Student: The target is 50S ribosomal protein L29 from Mycobacterium paragordonae: MNLTLQESSLIGETHADALERMDEKQLKDLQGRLRAAREKNFSLLRRQGAARVEAEGARGAAQPANERRGEKVAVFDEALTRVNQRLDSIREIG

The starting binder is a nanobody: QVQLVESGGGLVQPGGSLRLSCAASGSSIRYKWMGWYRQAPGKQRELVAHISGSDITEYADSVKGRFTISRDNAKNTVYLQMNSLKPEDTAVYYCNELNPYLLGLEYGGLVPSSSWGQGTQVTVSS

A model of the two together, with the target as the first chain:
Amino acid sequence: MNLTLQESSLIGETHADALERMDEKQLKDLQGRLRAAREKNFSLLRRQGAARVEAEGARGAAQPANERRGEKVAVFDEALTRVNQRLDSIREIG
Amino acid sequence: QVQLVESGGGLVQPGGSLRLSCAASGSSIRYKWMGWYRQAPGKQRELVAHISGSDITEYADSVKGRFTISRDNAKNTVYLQMNSLKPEDTAVYYCNELNPYLLGLEYGGLVPSSSWGQGTQVTVSS
Repeated sequence: MNLTLQESSLIGETHADALERMDEKQLKDLQGRLRAAREKNFSLLRRQGAARVEAEGARGAAQPANERRGEKVAVFDEALTRVNQRLDSIREIG
Repeated sequence: QVQLVESGGGLVQPGGSLRLSCAASGSSIRYKWMGWYRQAPGKQRELVAHISGSDITEYADSVKGRFTISRDNAKNTVYLQMNSLKPEDTAVYYCNELNPYLLGLEYGGLVPSSSWGQGTQVTVSS
């Protein structure tokens, strides 16, 4: 899996020591940025999946790039999960 | 090894509503990617909605605005609220766990577990 510098930096902000230093406003901002990164990769995955169906109907070729997009979506989703867990702990679930 | 049991299907008139339930046992569904699929007679099973480990939801274009997937971790249950039902929604509905790391030709490139429950029949007819 190949992360850009921006993607690696964004995921790095979700390490536990970094999250503990953030207030709720900072966590919500990070959540929004992670959602955007996840959506970008999910949209690319969906578009590439449609193109592969058309190509395979003609030739049957596989597209290794879709594997890398699926991994990035899962990694951003895991990072989002860490932020959501931190937000839940701050908000105290009643 | 999670076991999934679908329920809540039935016969409903066009424009009606149903809520499907997917009760899980054997393992927690918390943080798991879960999806609802449907299979109409003579057609392939298709993903209609999924909920990610971080509770982000996605829908097939044919059901957007009408269906809502949700999760109740305390009950270990996934739901599909279906509103404004149409005859083309007639199918057997299944829930399954998804693996976002596996490549597929289906909606969003998500691949379900190979283990399927019995499903629940939804019939939309006047």

Where do they meet?

Tutor: On the target's helices. Binder W33, S52, G53 and S54 surround target D77, binder H50 and E58 rest on target F42, and CDR3 reaches target A74 and V53. Numbering is sequential along each chain. All structures and binding effects here are predicted in silico, not measured.

Student: Each step mutates the incumbent, the best binder so far. In CDR2, S54 hydrogen-bonds to target D77 and N84 and touches L80. Is predicted binding lower or higher after S54R?

Tutor: Predicted to be far lower, with no reliable pose. Arginine probably cannot fit where the small serine bonds.

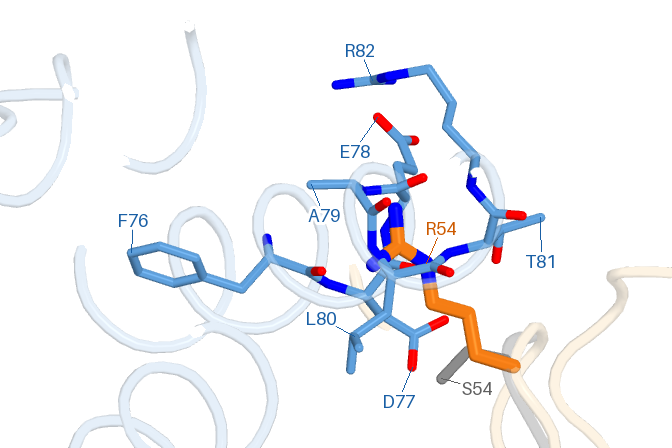
S54R is overlaid on the earlier pose, with the old side chain gray, the new one orange, and target residues, including D77 and L80, blue. Throughout, dashed lines are the polar contacts of just the one model drawn; the description keeps to bonds found in a majority of the models.

Student: W33 in CDR1 lies against target V73 and D77, and I56 in CDR2 against target R38. Is W33Y+I56D a gain or a loss?

Tutor: Seemingly a large loss, with no convincing placement predicted. Both mutations may sacrifice nonpolar packing, but their effects cannot be separated.

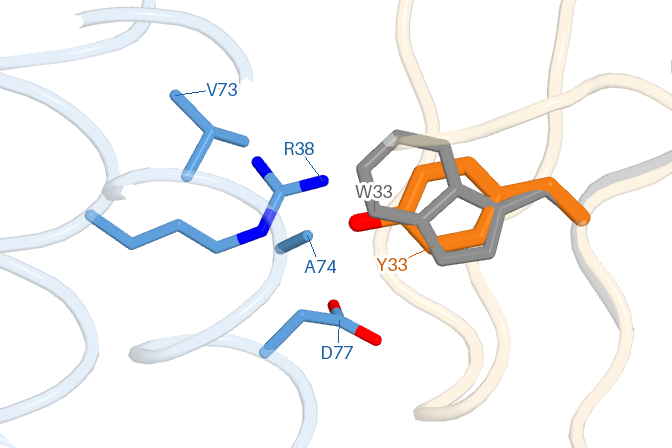
W33Y is overlaid on the earlier pose near target V73 and D77.

Student: W33H+Y107E replaces that tryptophan and a CDR3 tyrosine with no lasting contact. Is it expected to make a better or a worse binder?

Tutor: A much worse one, by prediction, and the pose is uncertain. Histidine, like tyrosine, may cover too little surface, though Y107E could contribute.

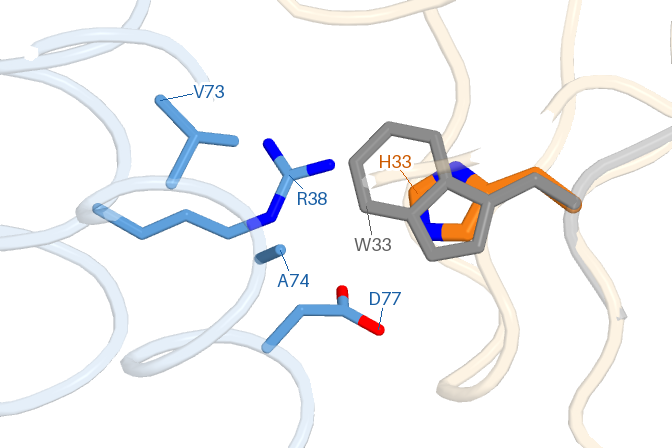
W33H is overlaid on the earlier pose beside target V73 and D77.

Student: Y101 in CDR3 touches target E71 and A74 and hydrogen-bonds to E78. Is the Y101N variant expected to bind less well than the incumbent?

Tutor: Yes, weaker binding is predicted. No dependable pose emerges; asparagine is perhaps too short to span those residues.

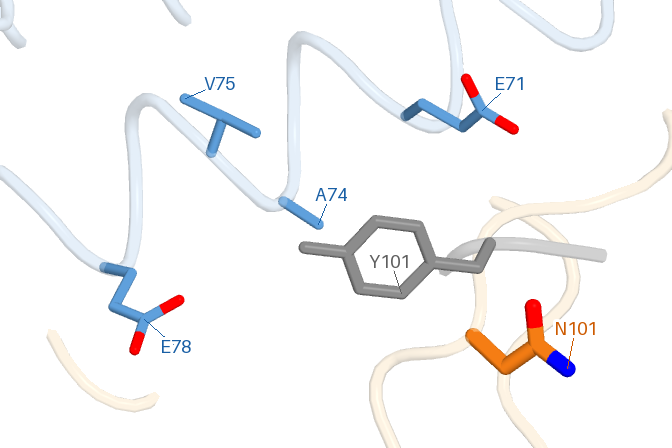
Y101N appears with target E71, A74 and E78.

Student: L105 in CDR3 touches target V53, while binder Y107 has no regular partner. Is computed binding lower or higher after L105I+Y107F?

Tutor: Neither; the prediction is essentially the same, so the incumbent stays. Isoleucine keeps the V53 contact and phenylalanine adds none, as suits conservative swaps.

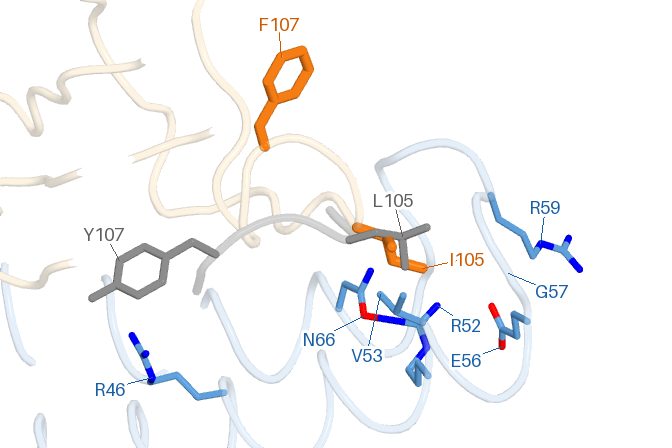
L105I+Y107F appears with target R46, V53 and N66.

Student: Y101 bonds to target E78, and L103 in CDR3 leans on target N66. Is Y101F+L103K a gain or a loss?

Tutor: A predicted loss. F101 touches target A74 and E78 but lacks the bonding hydroxyl, and K103 meets target E67. The binder shifts, gaining a hydrogen bond from Y31 to target D88, which apparently cannot offset H50 leaving target F42 and L105 leaving target V53.

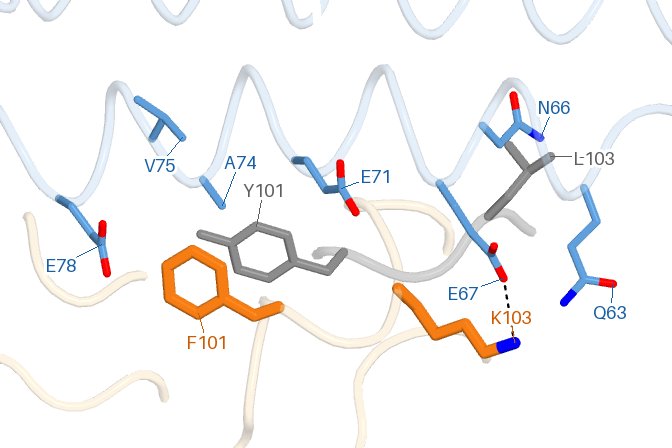
Y101F+L103K appears with target N66, E67, A74 and E78.

Student: S52 in CDR2 hydrogen-bonds to target D77, and I56 touches target R38. Is S52D+I56R expected to make a better or a worse binder?

Tutor: A much worse binder is predicted, without a trustworthy pose. Each new residue would face a like charge, so repulsion is plausible.

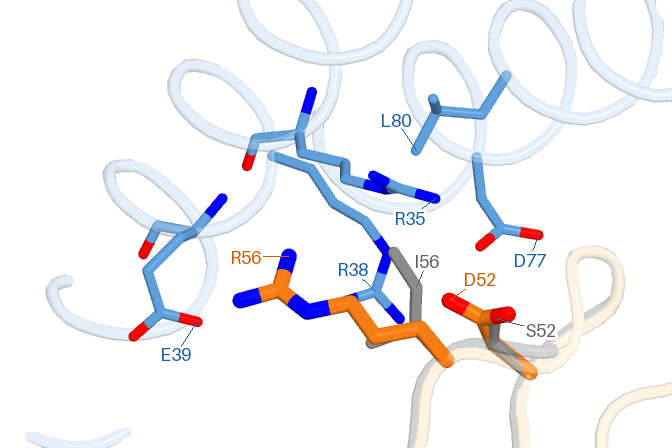
S52D+I56R is overlaid on the earlier pose near target R38 and D77.

Student: Y101N+G104I removes the tyrosine facing target E78 and a CDR3 glycine with no stable contact. Is this variant predicted to bind less well?

Tutor: Yes, weaker binding is expected. Neither newcomer engages, the pose moves, and binder P100, L103 and L105 lose their contacts. The loop may miss the ring, glycine's flexibility, or both.

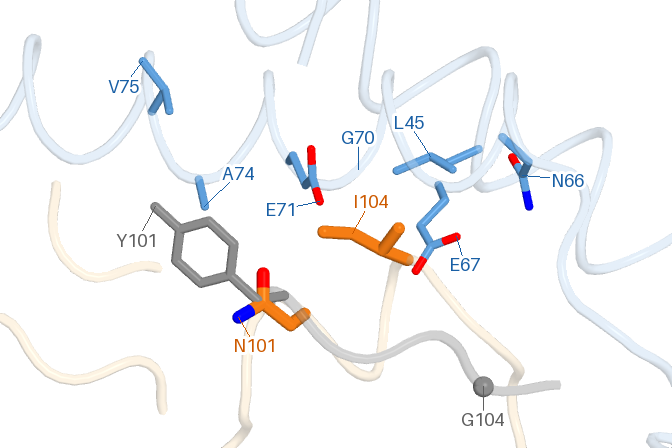
Y101N+G104I appears with target N66, E71 and A74.

Student: Y31 in CDR1 rests on target T81 and hydrogen-bonds to Q85, while Y101 spans target E71 to E78. Is modelled binding lower or higher after Y31M+Y101I?

Tutor: Far lower in the prediction, with the placement unresolved. Losing two rings and their hydrogen bonds is a likely cause.

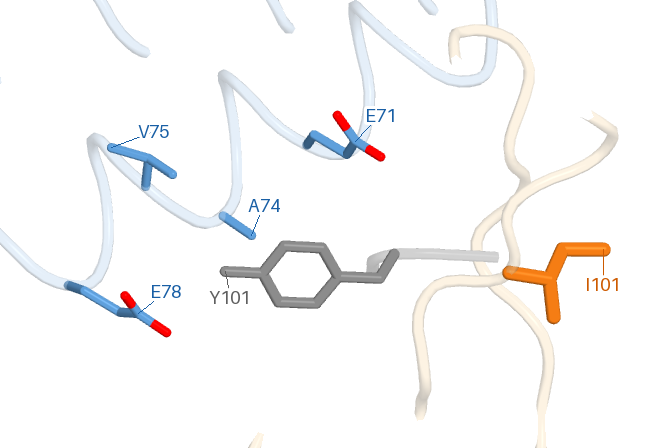
Y101I is overlaid on the earlier pose near target E71, A74 and E78.

Student: L110 in CDR3 makes no consistent contact. Is L110I a gain or a loss?

Tutor: A predicted gain, and it becomes the incumbent. I110 still has no partner, but target R46 gains a backbone hydrogen bond from binder Y59 and a salt bridge from binder D61. L103 trades target N66 for F42, and L105 leaves target V53. The effect looks indirect, perhaps through loop shape.

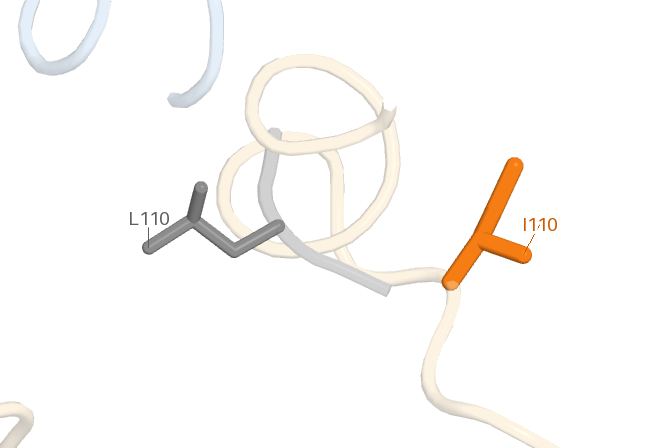
L110I is shown with the old binder laid onto the new pose.

Student: Y101 now contacts target A74 and E78, and E106 in CDR3 holds nothing steadily. Is Y101R+E106I predicted to make a better or a worse binder?

Tutor: A better binder, as computed, and both mutations carry forward. Neither makes a lasting contact, although Y107 gains target L45 and W33 loses a hydrogen bond to target D77. The contacts explain little; a more positive loop may suit the nearby target glutamates.

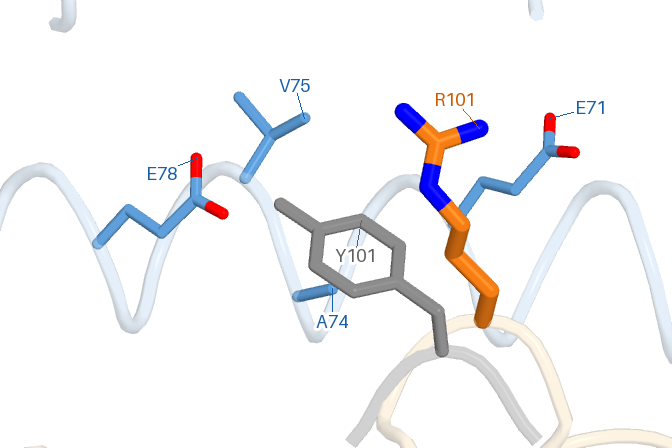
Y101R appears with target E71, A74 and E78.

Student: L103 now touches target L45, G70 and V73, and Y107 covers target F42 and L45. Is the L103E+Y107S variant expected to bind less well than the incumbent?

Tutor: Yes, far weaker binding is predicted. E103 hydrogen-bonds to the target G70 backbone, S107 disengages, and the binder shifts, parting Y59 from target R46. New polar links to target D77, E78 and D88 apparently cannot replace the hydrophobic packing.

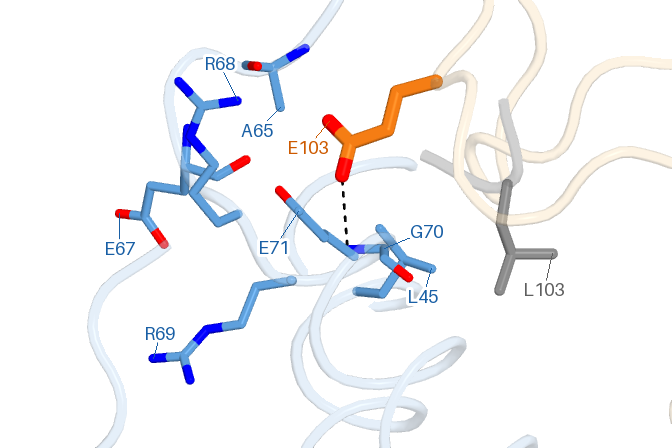
L103E appears near target L45 and G70, with the old binder laid onto the new pose.

Student: The backbone of G53 in CDR2 bonds to target D77, and L105 now touches target Q63. Is predicted binding lower or higher after G53N+L105Y?

Tutor: Computed to be far lower. Yet both contacts survive, N53 adds a hydrogen bond to target T81, and Y107 reaches target R46. The contacts do not explain this; strain from replacing glycine is one possibility.

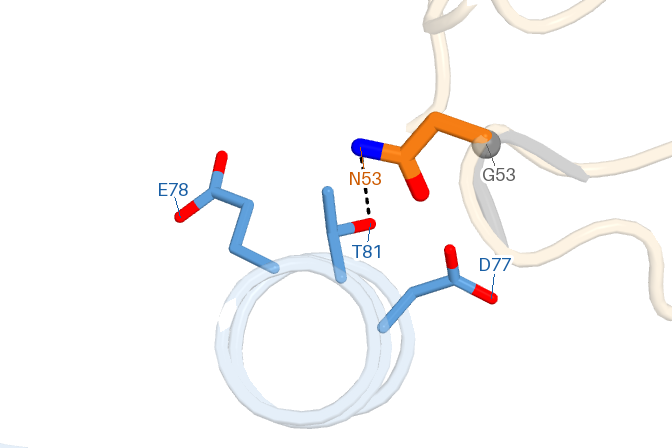
G53N appears with target D77, E78 and T81.

Student: W33 rests on target D77. E58 in CDR2 forms a salt bridge with target R38, touches F42 and sits near the like-charged E39. Is W33Y+E58Y a gain or a loss?

Tutor: Seemingly a heavy loss, with no settled pose predicted. A smaller ring at 33 and a missing salt bridge could both matter.

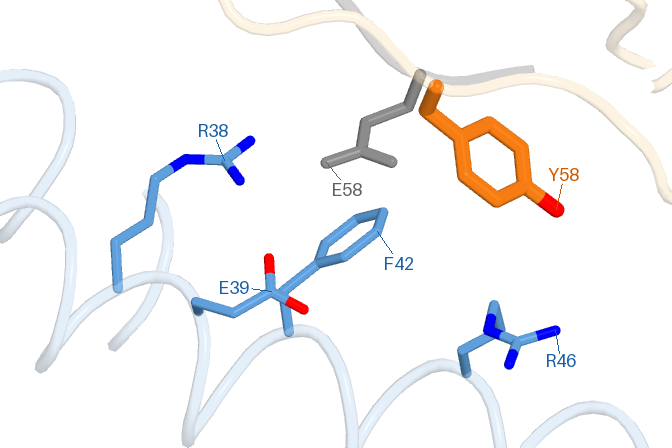
E58Y appears with target R38, E39 and F42.

Student: S52 bonds to target D77, and L105 meets target Q63. Is S52K+L105T predicted to make a better or a worse binder?

Tutor: A far worse one is expected, with no credible placement. Variants with either charge at 52 fare badly, suggesting tight space, though each carries another mutation.

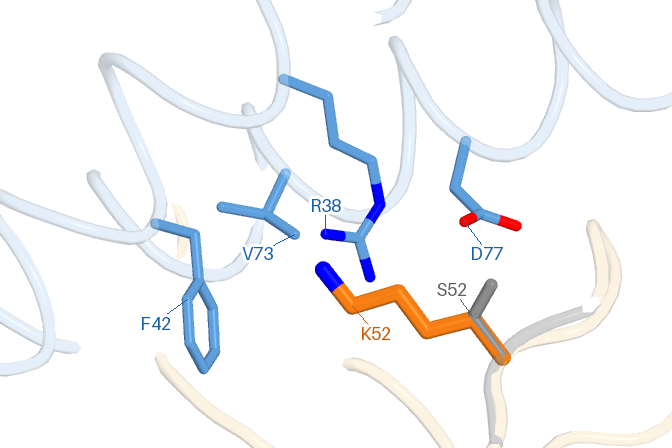
S52K is overlaid on the earlier pose near target R38 and D77.

Student: R30 in CDR1 lacks a stable partner, and E58 pairs with target R38 beside E39. Is the R30S+E58D variant expected to bind less well?

Tutor: No, better binding is predicted, giving a new incumbent. S30 stays unengaged, while D58 keeps target F42 and pairs with R46 instead. R101 gains a salt bridge to target E71, Y107 trades target L45 for R46, and L103 leaves target V73. The shorter acid may escape repulsion from E39, but neither mutation is isolated.

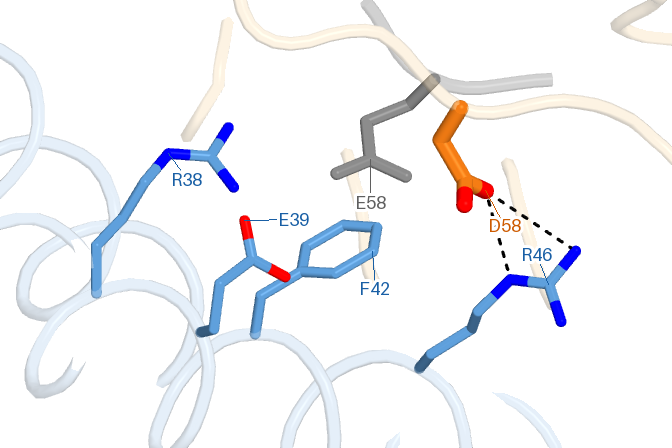
E58D appears with target R38, E39, F42 and R46.

Student: Y31 lies against target T81 and Q85, and Y107 against target F42 and R46. Is computed binding lower or higher after Y31E+Y107F?

Tutor: Predicted higher, so both stay. E31 keeps T81 and hydrogen-bonds to Q85, and F107 adds target L45, though binder D61 loses its bridge to target R46. Phenylalanine may suit this greasy patch now that the loop reaches it, unlike in L105I+Y107F, but E31 could equally be responsible.

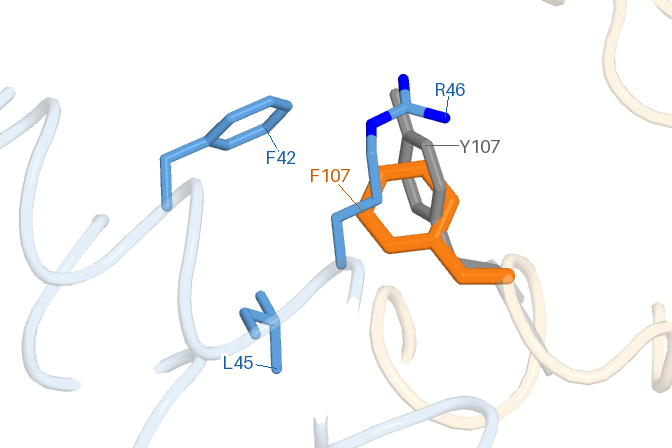
Y107F appears with target F42, L45 and R46.

Student: P100 in CDR3 touches target A74, and R101 forms salt bridges with target E67 and E71. Is P100L+R101K a gain or a loss?

Tutor: A large predicted loss, with no clear pose. Proline may brace the loop, and lysine may bridge two acids less readily than arginine.

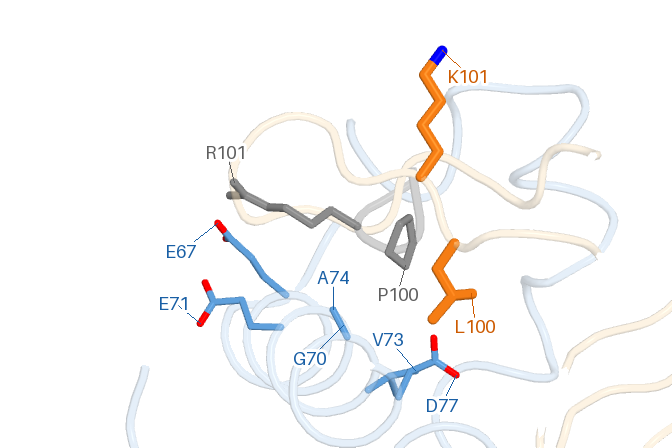
P100L+R101K appears with target E67, E71 and A74.

Student: Which design is best overall?

Tutor: The one carrying R30S+Y31E+E58D+Y101R+E106I+Y107F+L110I, predicted to bind far better than the start through a confidently modelled interface: QVQLVESGGGLVQPGGSLRLSCAASGSSISEKWMGWYRQAPGKQRELVAHISGSDITDYADSVKGRFTISRDNAKNTVYLQMNSLKPEDTAVYYCNELNPRLLGLIFGGIVPSSSWGQGTQVTVSS

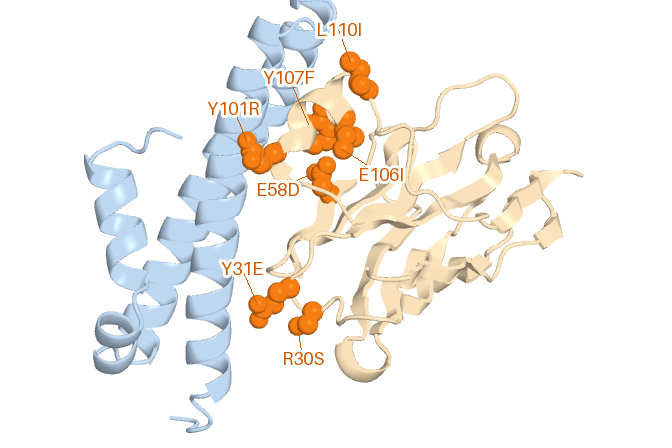
The final complex shows the target in pale blue, the binder in pale orange and the mutated side chains as orange spheres.

Student: What does this target want from a binder?

Tutor: The predictions favor tryptophan at 33 and small residues at 52 to 54 around target D77. They favor hydrophobic L103 and F107 on the target's F42 and L45 patch, I56 against target R38, P100 against target A74, and I110, which ends up on target V53. The preferred polar partners are a short acid at 58 for target R46, arginine at 101 for target E67 and E71, and glutamate at 31 for target Q85.

They disfavor bulk or charge at 52 to 54, smaller rings at 33, and polar replacements at 103 and 107. Most of these lessons come from paired mutations, so each position's share remains an inference.